# Nanobody variants against the InsK transposase

The binder covers a surface of the bacterial insertion-sequence transposase InsK made of helices and a short loop, with a mix of acidic, basic and hydrophobic side chains. The binder is a 124-residue nanobody, numbered sequentially along its chain rather than by an antibody scheme. All structures here are predictions, and every outcome is computed from them, not measured.

Target sequence: MGRKPRTRLKRTPIEGGKRERRKTEIVQELMTEFSLDLLLKAIKLARWTYYYHLKQLDKTDKDQELKAEIQSIFIEHKGNYGYRRIYLELRNRGYLVNHKRVQGLMKVLNLQAKMRQKRK

Starting nanobody: EVQLVESGGGLVQPGGSLRLSCAASGRTFSIRPMGWYRQAPGKGRELVAGIYGSGRPIGYADSVKGRFTISRDNAKNTLYLQMNSLRPEDTAVYYCAFLRYSGYDDDYWEPAYWGQGTLVTVSS

In silico complex, binder last:
Amino acid sequence: MGRKPRTRLKRTPIEGGKRERRKTEIVQELMTEFSLDLLLKAIKLARWTYYYHLKQLDKTDKDQELKAEIQSIFIEHKGNYGYRRIYLELRNRGYLVNHKRVQGLMKVLNLQAKMRQKRK
Amino acid sequence: EVQLVESGGGLVQPGGSLRLSCAASGRTFSIRPMGWYRQAPGKGRELVAGIYGSGRPIGYADSVKGRFTISRDNAKNTLYLQMNSLRPEDTAVYYCAFLRYSGYDDDYWEPAYWGQGTLVTVSS
């Protein structure tokens, strides 16, 4: 991340634009037919920008698997589990996640544990 | 209970094409990653292709790149493998599987469930 501090000052080290993400998706889709170098030139996408967004797409897709598992656990326990209990259940199921990631994904999914007074 | 049922296998000549299907039933979740494995006679099972729940491919084995295409229809809970330009070395029992991310620092994918398999024979 900080390996190129001088580049960060004169270049955009992280592309947040939807355009560059979409270009990355198109390149990956067409790599079954064309070389990466040809595609990057044709679509005017820098190689480092391509790999940055590809890494972000992989993270997004892995988050979808975790979201599905979180929803499943939440439903199995009738909405009574908060993120800490869901985190522990994910660890029991063999997922390597931290509780902040679980908390963030539950917020994205709009999952909120019910207030169960006095029973637990 | 999760059940995976492969179909579409058969006998085909070299250079031919087949399309495999995998119907998922039971507790199938349309956003889970899936993959195709194959097992040739006398060999272990190898991952041939994988796909994220989004429909974006995870990857292909080097031996099938450019010839095989993995896809899915999440509305039908069905996984596909389009196999073109088939060769005798593609002869194997093909299995579909749900995949699970098994490592935080590594992109290990392991099968969570298996189908029964469908035989593909490529012979003249």
């Amino acid at each position: 991340m900080g390996r190129k501090p001088r580049t960060r000052l004169k270049r955009t080290p992280i592309e947040g634009g939807k355009r560059e993400r979409r270009k990355t998706e198109i390149v990956q889709e067409l790599m079954t037919e064309f070389s990466l170098d040809l595609l990057l030139k044709a679509i005017k996408l820098a190689r480092w920008t391509y790999y940055y967004h590809l890494k972000q797409l992989d993270k997004t897709d892995k988050d979808q698997e975790l979201k599905a598992e979180i929803q499943s656990i939440f439903i199995e326990h009738k909405g009574n589990y908060g993120y800490r209990r869901i985190y522990l259940e994910l660890r029991n199921r063999g997922y390597l996640v931290n509780h902040k990631r679980v908390q963030g994904l539950m917020k994205v999914l709009n999952l909120q544990a019910k207030m169960r007074q006095k029973r637990k | 209970e999760v059940q995976l049922v492969e179909s579409g296998g058969g006998l085909v000549q070299p250079g031919g094409s087949l399309r495999l299907s995998c119907a998922a039933s039971g507790r199938t979740f349309s956003i889970r990653p899936m993959g195709w494995y194959r097992q040739a006679p006398g060999k272990g099972r190898e991952l041939v292709a994988g796909i994220y729940g989004s429909g974006r491919p995870i990857g292909y084995a080097d031996s099938v790149k450019g010839r095989f295409t993995i896809s899915r229809d999440n509305a039908k809970n069905t996984l596909y493998l389009q196999m073109n330009s088939l060769r005798p070395e593609d002869t194997a029992v093909y299995y579909c599987a749900f995949l699970r991310y098994s490592g935080y620092d590594d992109d290990y994918w392991e099968p969570a469930y298996w189908g029964q398999g469908t035989l593909v024979t490529v012979s003249s």

Each variant is built on, and compared with, the best design so far, called the baseline. Swaps are always in the binder. The starting design has no reliable pose on the target.

## CDR1 and neighbouring loops

Swapping proline 33 to aspartate in CDR1 gives a poorer predicted binder. Neither version docks convincingly, so contacts cannot explain the difference. The starting design remains the baseline.

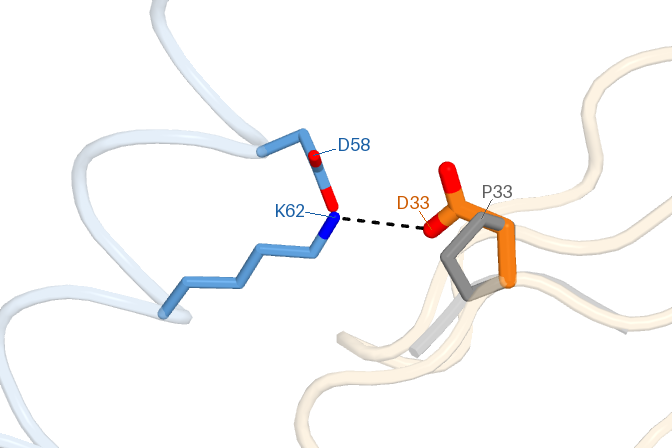
Proline 33 to aspartate near target Asp58 and Lys62, with the old binder laid onto the new pose; the old side chain is gray, the new one orange and the target blue. Throughout, dashed lines are the polar contacts of just the one model drawn; some don't hold up in repeat predictions, and the text doesn't count them.

With serine 30 to asparagine and proline 33 to serine, both in CDR1, predicted binding is stronger. A defined pose emerges, in which Ser33 hydrogen-bonds to target Glu65 through its backbone and side chain. Proline has neither an amide hydrogen nor a hydroxyl to offer that carboxylate. Asn30 makes no consistent contact, though its share of the gain is not isolated. Both swaps enter the baseline.

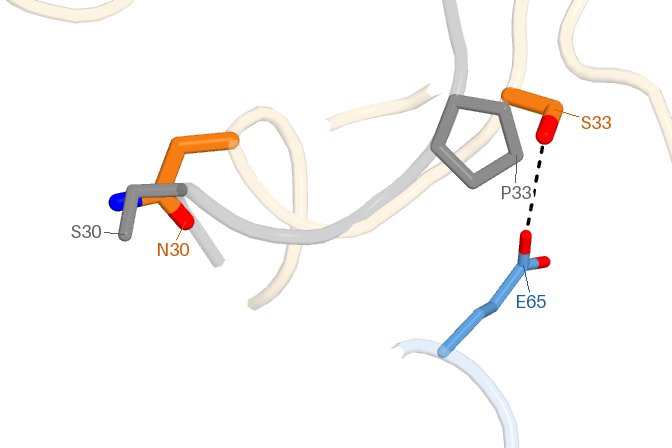
Serine 30 to asparagine and proline 33 to serine, with target Glu65.

Combining serine 33 to valine with tyrosine 104 to aspartate in CDR3 makes the modelled interaction much weaker. The pose becomes unreliable. Valine lacks the hydroxyl that bonded to target Glu65, and aspartate puts a charge where a ring rested on target Leu96. Either could be responsible, and neither is kept.

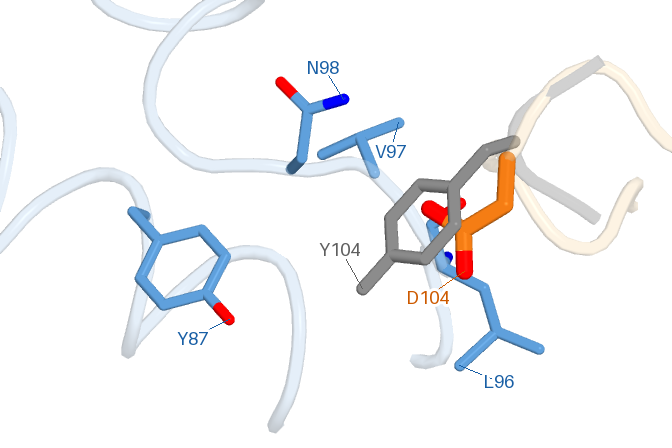
Tyrosine 104 to aspartate, laid onto the earlier pose, with target Tyr87, Leu96, Val97 and Asn98.

## The acidic helix and the Leu96 loop

Changing tyrosine 52 to arginine in CDR2 leaves predicted binding about the same. The tyrosine hydrogen-bonds to target Asp58 and lies against Asp58 and Asp61. Arginine instead forms a salt bridge with Asp58 and leans on Asp61 and Lys62. CDR3 gains some contacts and loses another, while binder Arg56 gives up its own salt bridge to Asp58, so the changes may simply cancel. Tyr52 stays.

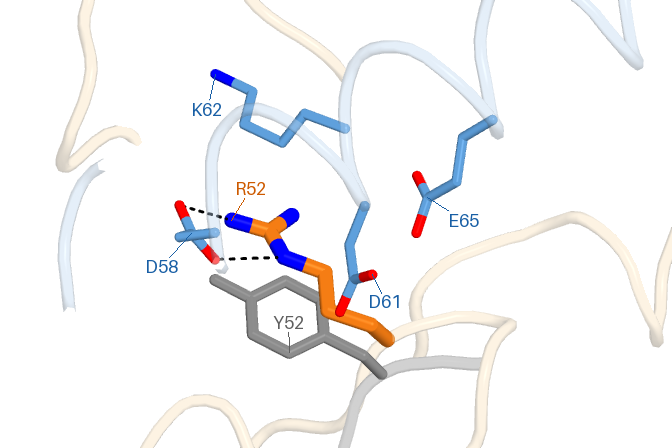
Tyrosine 52 to arginine, with target Asp58, Asp61, Lys62 and Glu65.

The variant with tyrosine 101 to phenylalanine and serine 102 to tryptophan, both in CDR3, outperforms the baseline in silico. Tyr101 sat against target Lys62 and Val97, whereas Phe101 nestles among Lys62, Glu65, Leu66 and Tyr95. Ser102 only grazed target Leu96, but Trp102 packs against it and pairs with its backbone. The backbones of binder Gly103 and Tyr104 also bond to Lys62. Greater burial of nonpolar surface probably helps, and the two swaps are carried forward together.

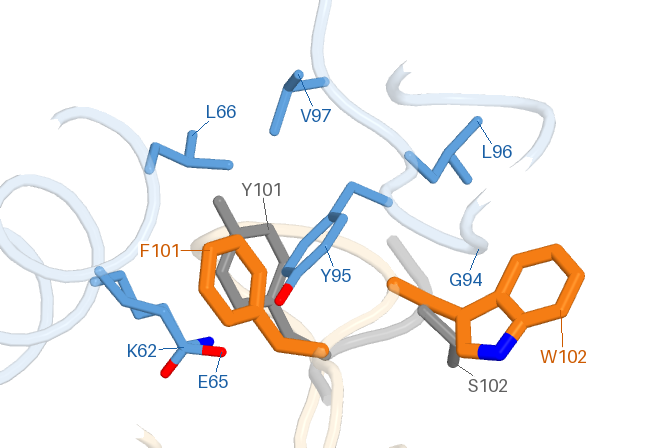
Tyrosine 101 to phenylalanine and serine 102 to tryptophan, with target Lys62, Leu66, Tyr95, Leu96 and nearby residues.

When aspartate 106 goes to lysine in CDR3, the modelled interface improves. Both residues bond to target Lys62 through their backbone, and the lysine side chain finds no direct partner. Elsewhere, binder Phe101 gains a backbone hydrogen bond with target Leu96. The charge reversal may suit the acidic helix at a distance, or help the loop settle. Lys106 joins the baseline.

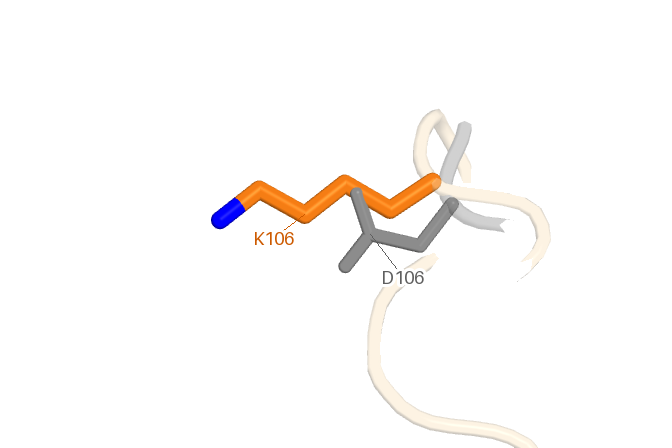
Aspartate 106 to lysine, with no target residue close enough to draw.

Next door in CDR3, aspartate 107 to tyrosine weakens predicted binding. The aspartate lies near target Asp58, a pairing of like charges, but the tyrosine that replaces it hardly reaches that residue. Binder Phe101 also loses its backbone bond to target Leu96, suggesting that Asp107 helps shape the loop. The swap is dropped.

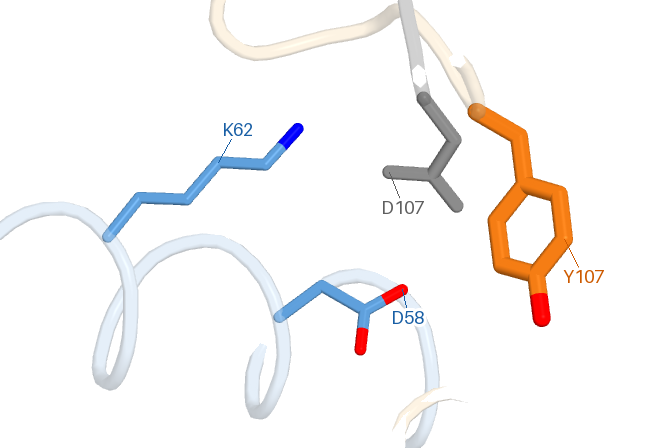
Aspartate 107 to tyrosine, with target Asp58 and Lys62.

## CDR2 alongside CDR3

Arginine 56 to leucine together with proline 57 to arginine, both in CDR2, yields a far poorer predicted binder. In the baseline, Arg56 forms salt bridges with target Asp58 and Asp61 and hydrogen-bonds to Gln28 and the Leu57 backbone, while Pro57 just brushes Gln28. Leucine can make none of those side-chain bonds, and an arginine one place along does not preserve a credible pose. Losing Arg56 is a likely cause, although losing the rigid proline may matter too. The baseline stands.

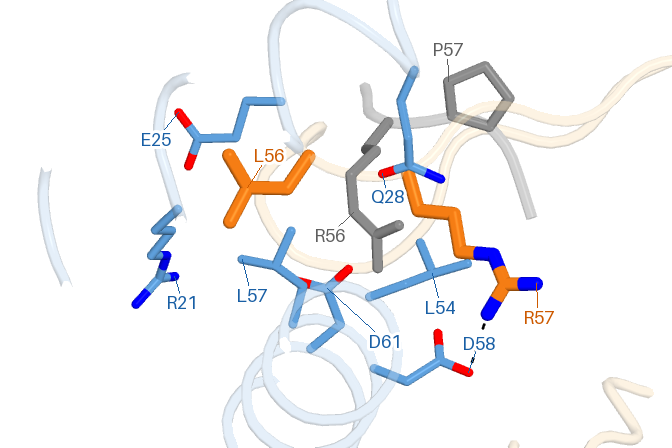
Arginine 56 to leucine and proline 57 to arginine, with target residues including Gln28, Leu57, Asp58 and Asp61.

For proline 57 to asparagine in CDR2 plus aspartate 105 to asparagine in CDR3, the modelled interface deteriorates sharply. No dependable pose remains. The original residues make only glancing contact, Pro57 with target Gln28 and Asp105 with target Lys59, so contacts explain little. Loop stiffness or charge may be involved. Both original residues stay.

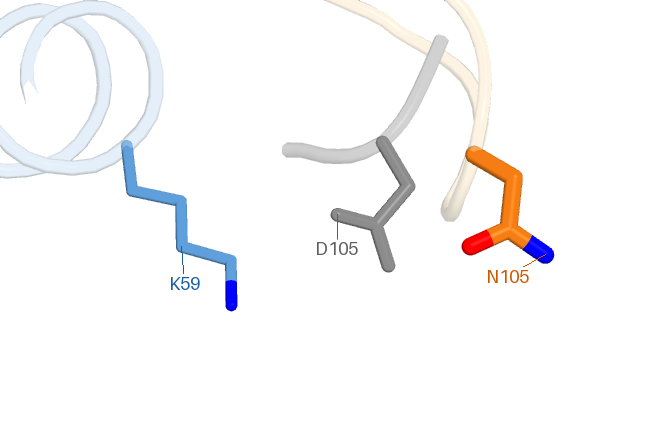
Aspartate 105 to asparagine, with target Lys59.

Pairing tyrosine 52 to isoleucine in CDR2 with arginine 100 to methionine in CDR3 gives a variant that underperforms badly in silico. Its placement on the target is uncertain. Isoleucine cannot replace the tyrosine's hydrogen bond to target Asp58. Arg100 bonded to the backbone of target Arg93 and lay along Arg93, Gly94 and Tyr95, and methionine offers length without a side-chain donor. The effects cannot be separated, and both swaps are discarded.

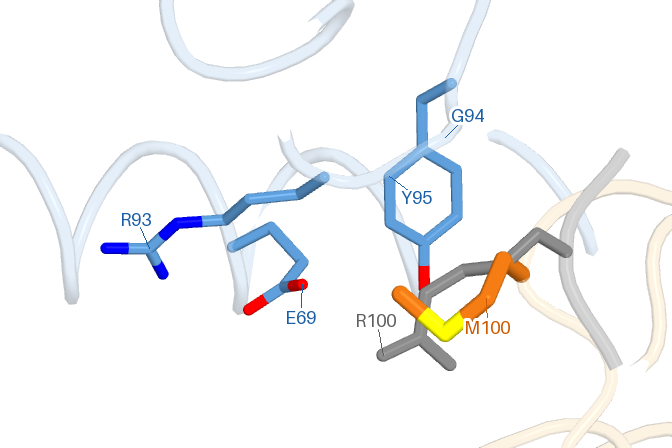
Arginine 100 to methionine, laid onto the earlier pose, with target Glu69, Arg93, Gly94 and Tyr95.

Predicted binding is much weaker with tyrosine 52 to phenylalanine in CDR2 and glycine 103 to leucine in CDR3. Again the model finds no trustworthy pose. Phenylalanine keeps the ring but lacks the hydroxyl for target Asp58. Gly103 uses its backbone to bond with target Lys62 and Leu96, a close approach that a leucine might obstruct. Either loss could account for the result, and the baseline is unchanged.

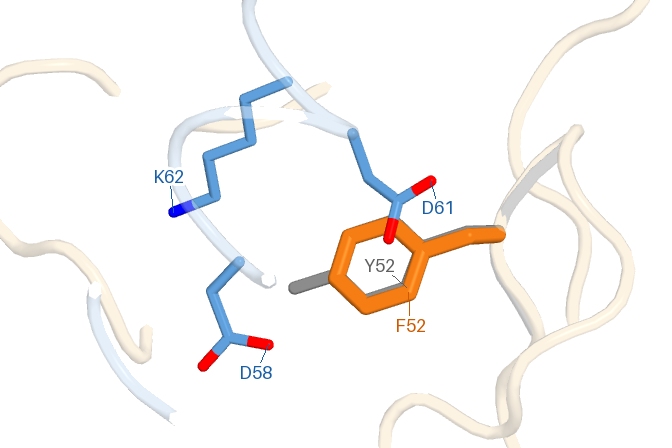
Tyrosine 52 to phenylalanine, laid onto the earlier pose, with target Asp58, Asp61 and Lys62.

## CDR3 between helix and loop

Swapping arginine 100 to serine in CDR3 produces a better predicted binder. Serine keeps the hydrogen bond to the target's Arg93 backbone and the packing on Gly94 and Tyr95. Binder Arg32 gains a hydrogen bond to Tyr95, while binder Tyr104 loses touch with target Val97. A small donor appears sufficient here, and it avoids placing a positive charge beside Arg93. Ser100 becomes part of the baseline.

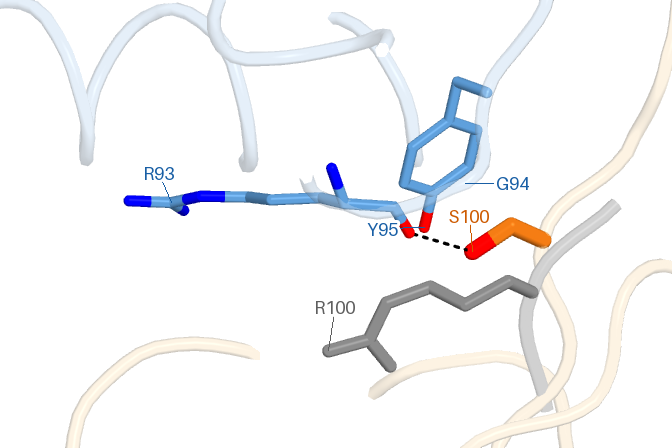
Arginine 100 to serine, with target Arg93, Gly94 and Tyr95.

With tyrosine 104 to phenylalanine in CDR3, the modelled interaction gets weaker. Tyr104 hydrogen-bonds to target Asp63 and packs among Lys59, Lys62, Asp63, Leu66 and Arg101. Phe104 holds no steady contact, and binder Trp102 and Gly103 lose bonds to target Gly94 and Lys62, respectively. Only the hydroxyl differs, so it probably fixes the ring in this largely charged pocket. Tyr104 is retained.

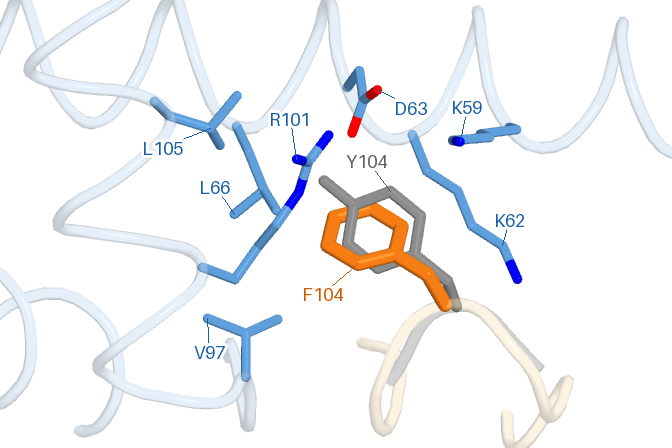
Tyrosine 104 to phenylalanine, with target residues including Lys59, Lys62, Asp63, Leu66 and Arg101.

Two CDR3 swaps, serine 100 to proline and glycine 103 to serine, make the modelled interface deteriorate greatly. Pro100 still touches target Gly94 but cannot donate a hydrogen bond to Arg93. Ser103 loses the glycine's backbone bonds to target Lys62 and Leu96. Binder Trp102 moves onto Lys62 and Tyr95 as Phe101 leaves them, which suggests a rearranged loop. Either swap could drive this, and neither is adopted.

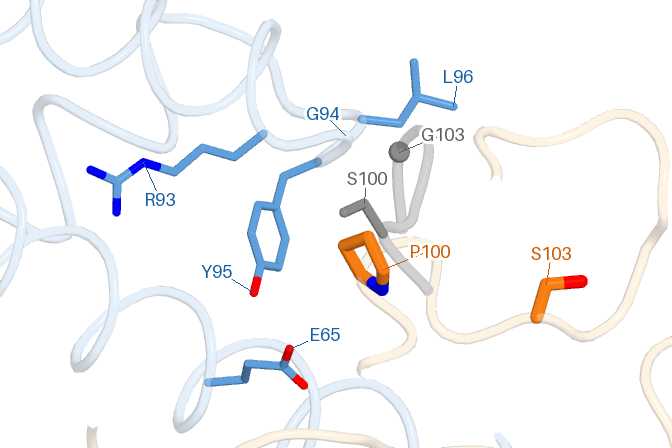
Serine 100 to proline and glycine 103 to serine, with target Glu65, Arg93, Gly94, Tyr95 and Leu96.

Tyrosine 52 to arginine in CDR2, now with lysine 106 to glutamate in CDR3, gives a far poorer predicted binder. Arg52 again takes the salt bridge to target Asp58 from binder Arg56, and it sits near the like charge of target Lys62. Glu106 keeps the backbone bond to Lys62. Arg52 alone was neutral and Lys106 outperformed aspartate in silico, so the returning negative charge is suspect, though those comparisons used earlier baselines. Neither swap is kept.

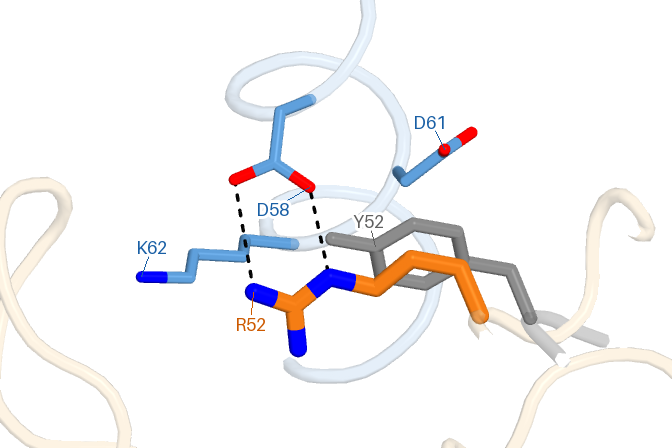
Tyrosine 52 to arginine, with target Asp58, Asp61 and Lys62.

## The whole interface

The best design carries Asn30, Ser33, Ser100, Phe101, Trp102 and Lys106. It is a far better predicted binder than the start, and its interface is modelled with confidence.

Final nanobody: EVQLVESGGGLVQPGGSLRLSCAASGRTFNIRSMGWYRQAPGKGRELVAGIYGSGRPIGYADSVKGRFTISRDNAKNTLYLQMNSLRPEDTAVYYCAFLSFWGYDKDYWEPAYWGQGTLVTVSS

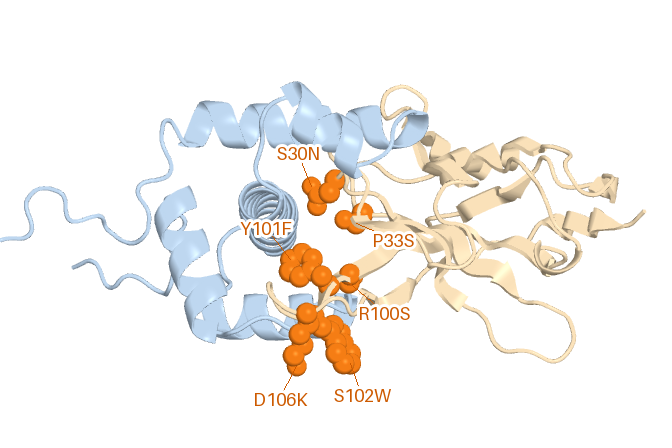
The final complex, with the target pale blue, the binder pale orange and side chains that differ from the start as orange spheres.

Along the target's acidic helix, the predictions favor hydrogen-bond donors and a well-placed positive charge. Binder Tyr52 and Arg56 engage Asp58 and Asp61, Ser33 meets Glu65, and Asn30 reaches Glu69 in the final model. The pocket at target Asp63 prefers an aromatic ring with a hydroxyl, as in Tyr104.

Against the target's Arg93–Val97 stretch, they favor a small donor at binder position 100 and large hydrophobic rings at 101 and 102. Gly103 lets the backbone bridge target Lys62 and Leu96, and lysine does better than an acid at 106.

The models argue against aspartate at 33, phenylalanine at 104 and tyrosine at 107. Nonpolar residues at 52, 56 or 100, replacements for Pro57 and any side chain at 103 also look risky, though that evidence comes only from paired swaps.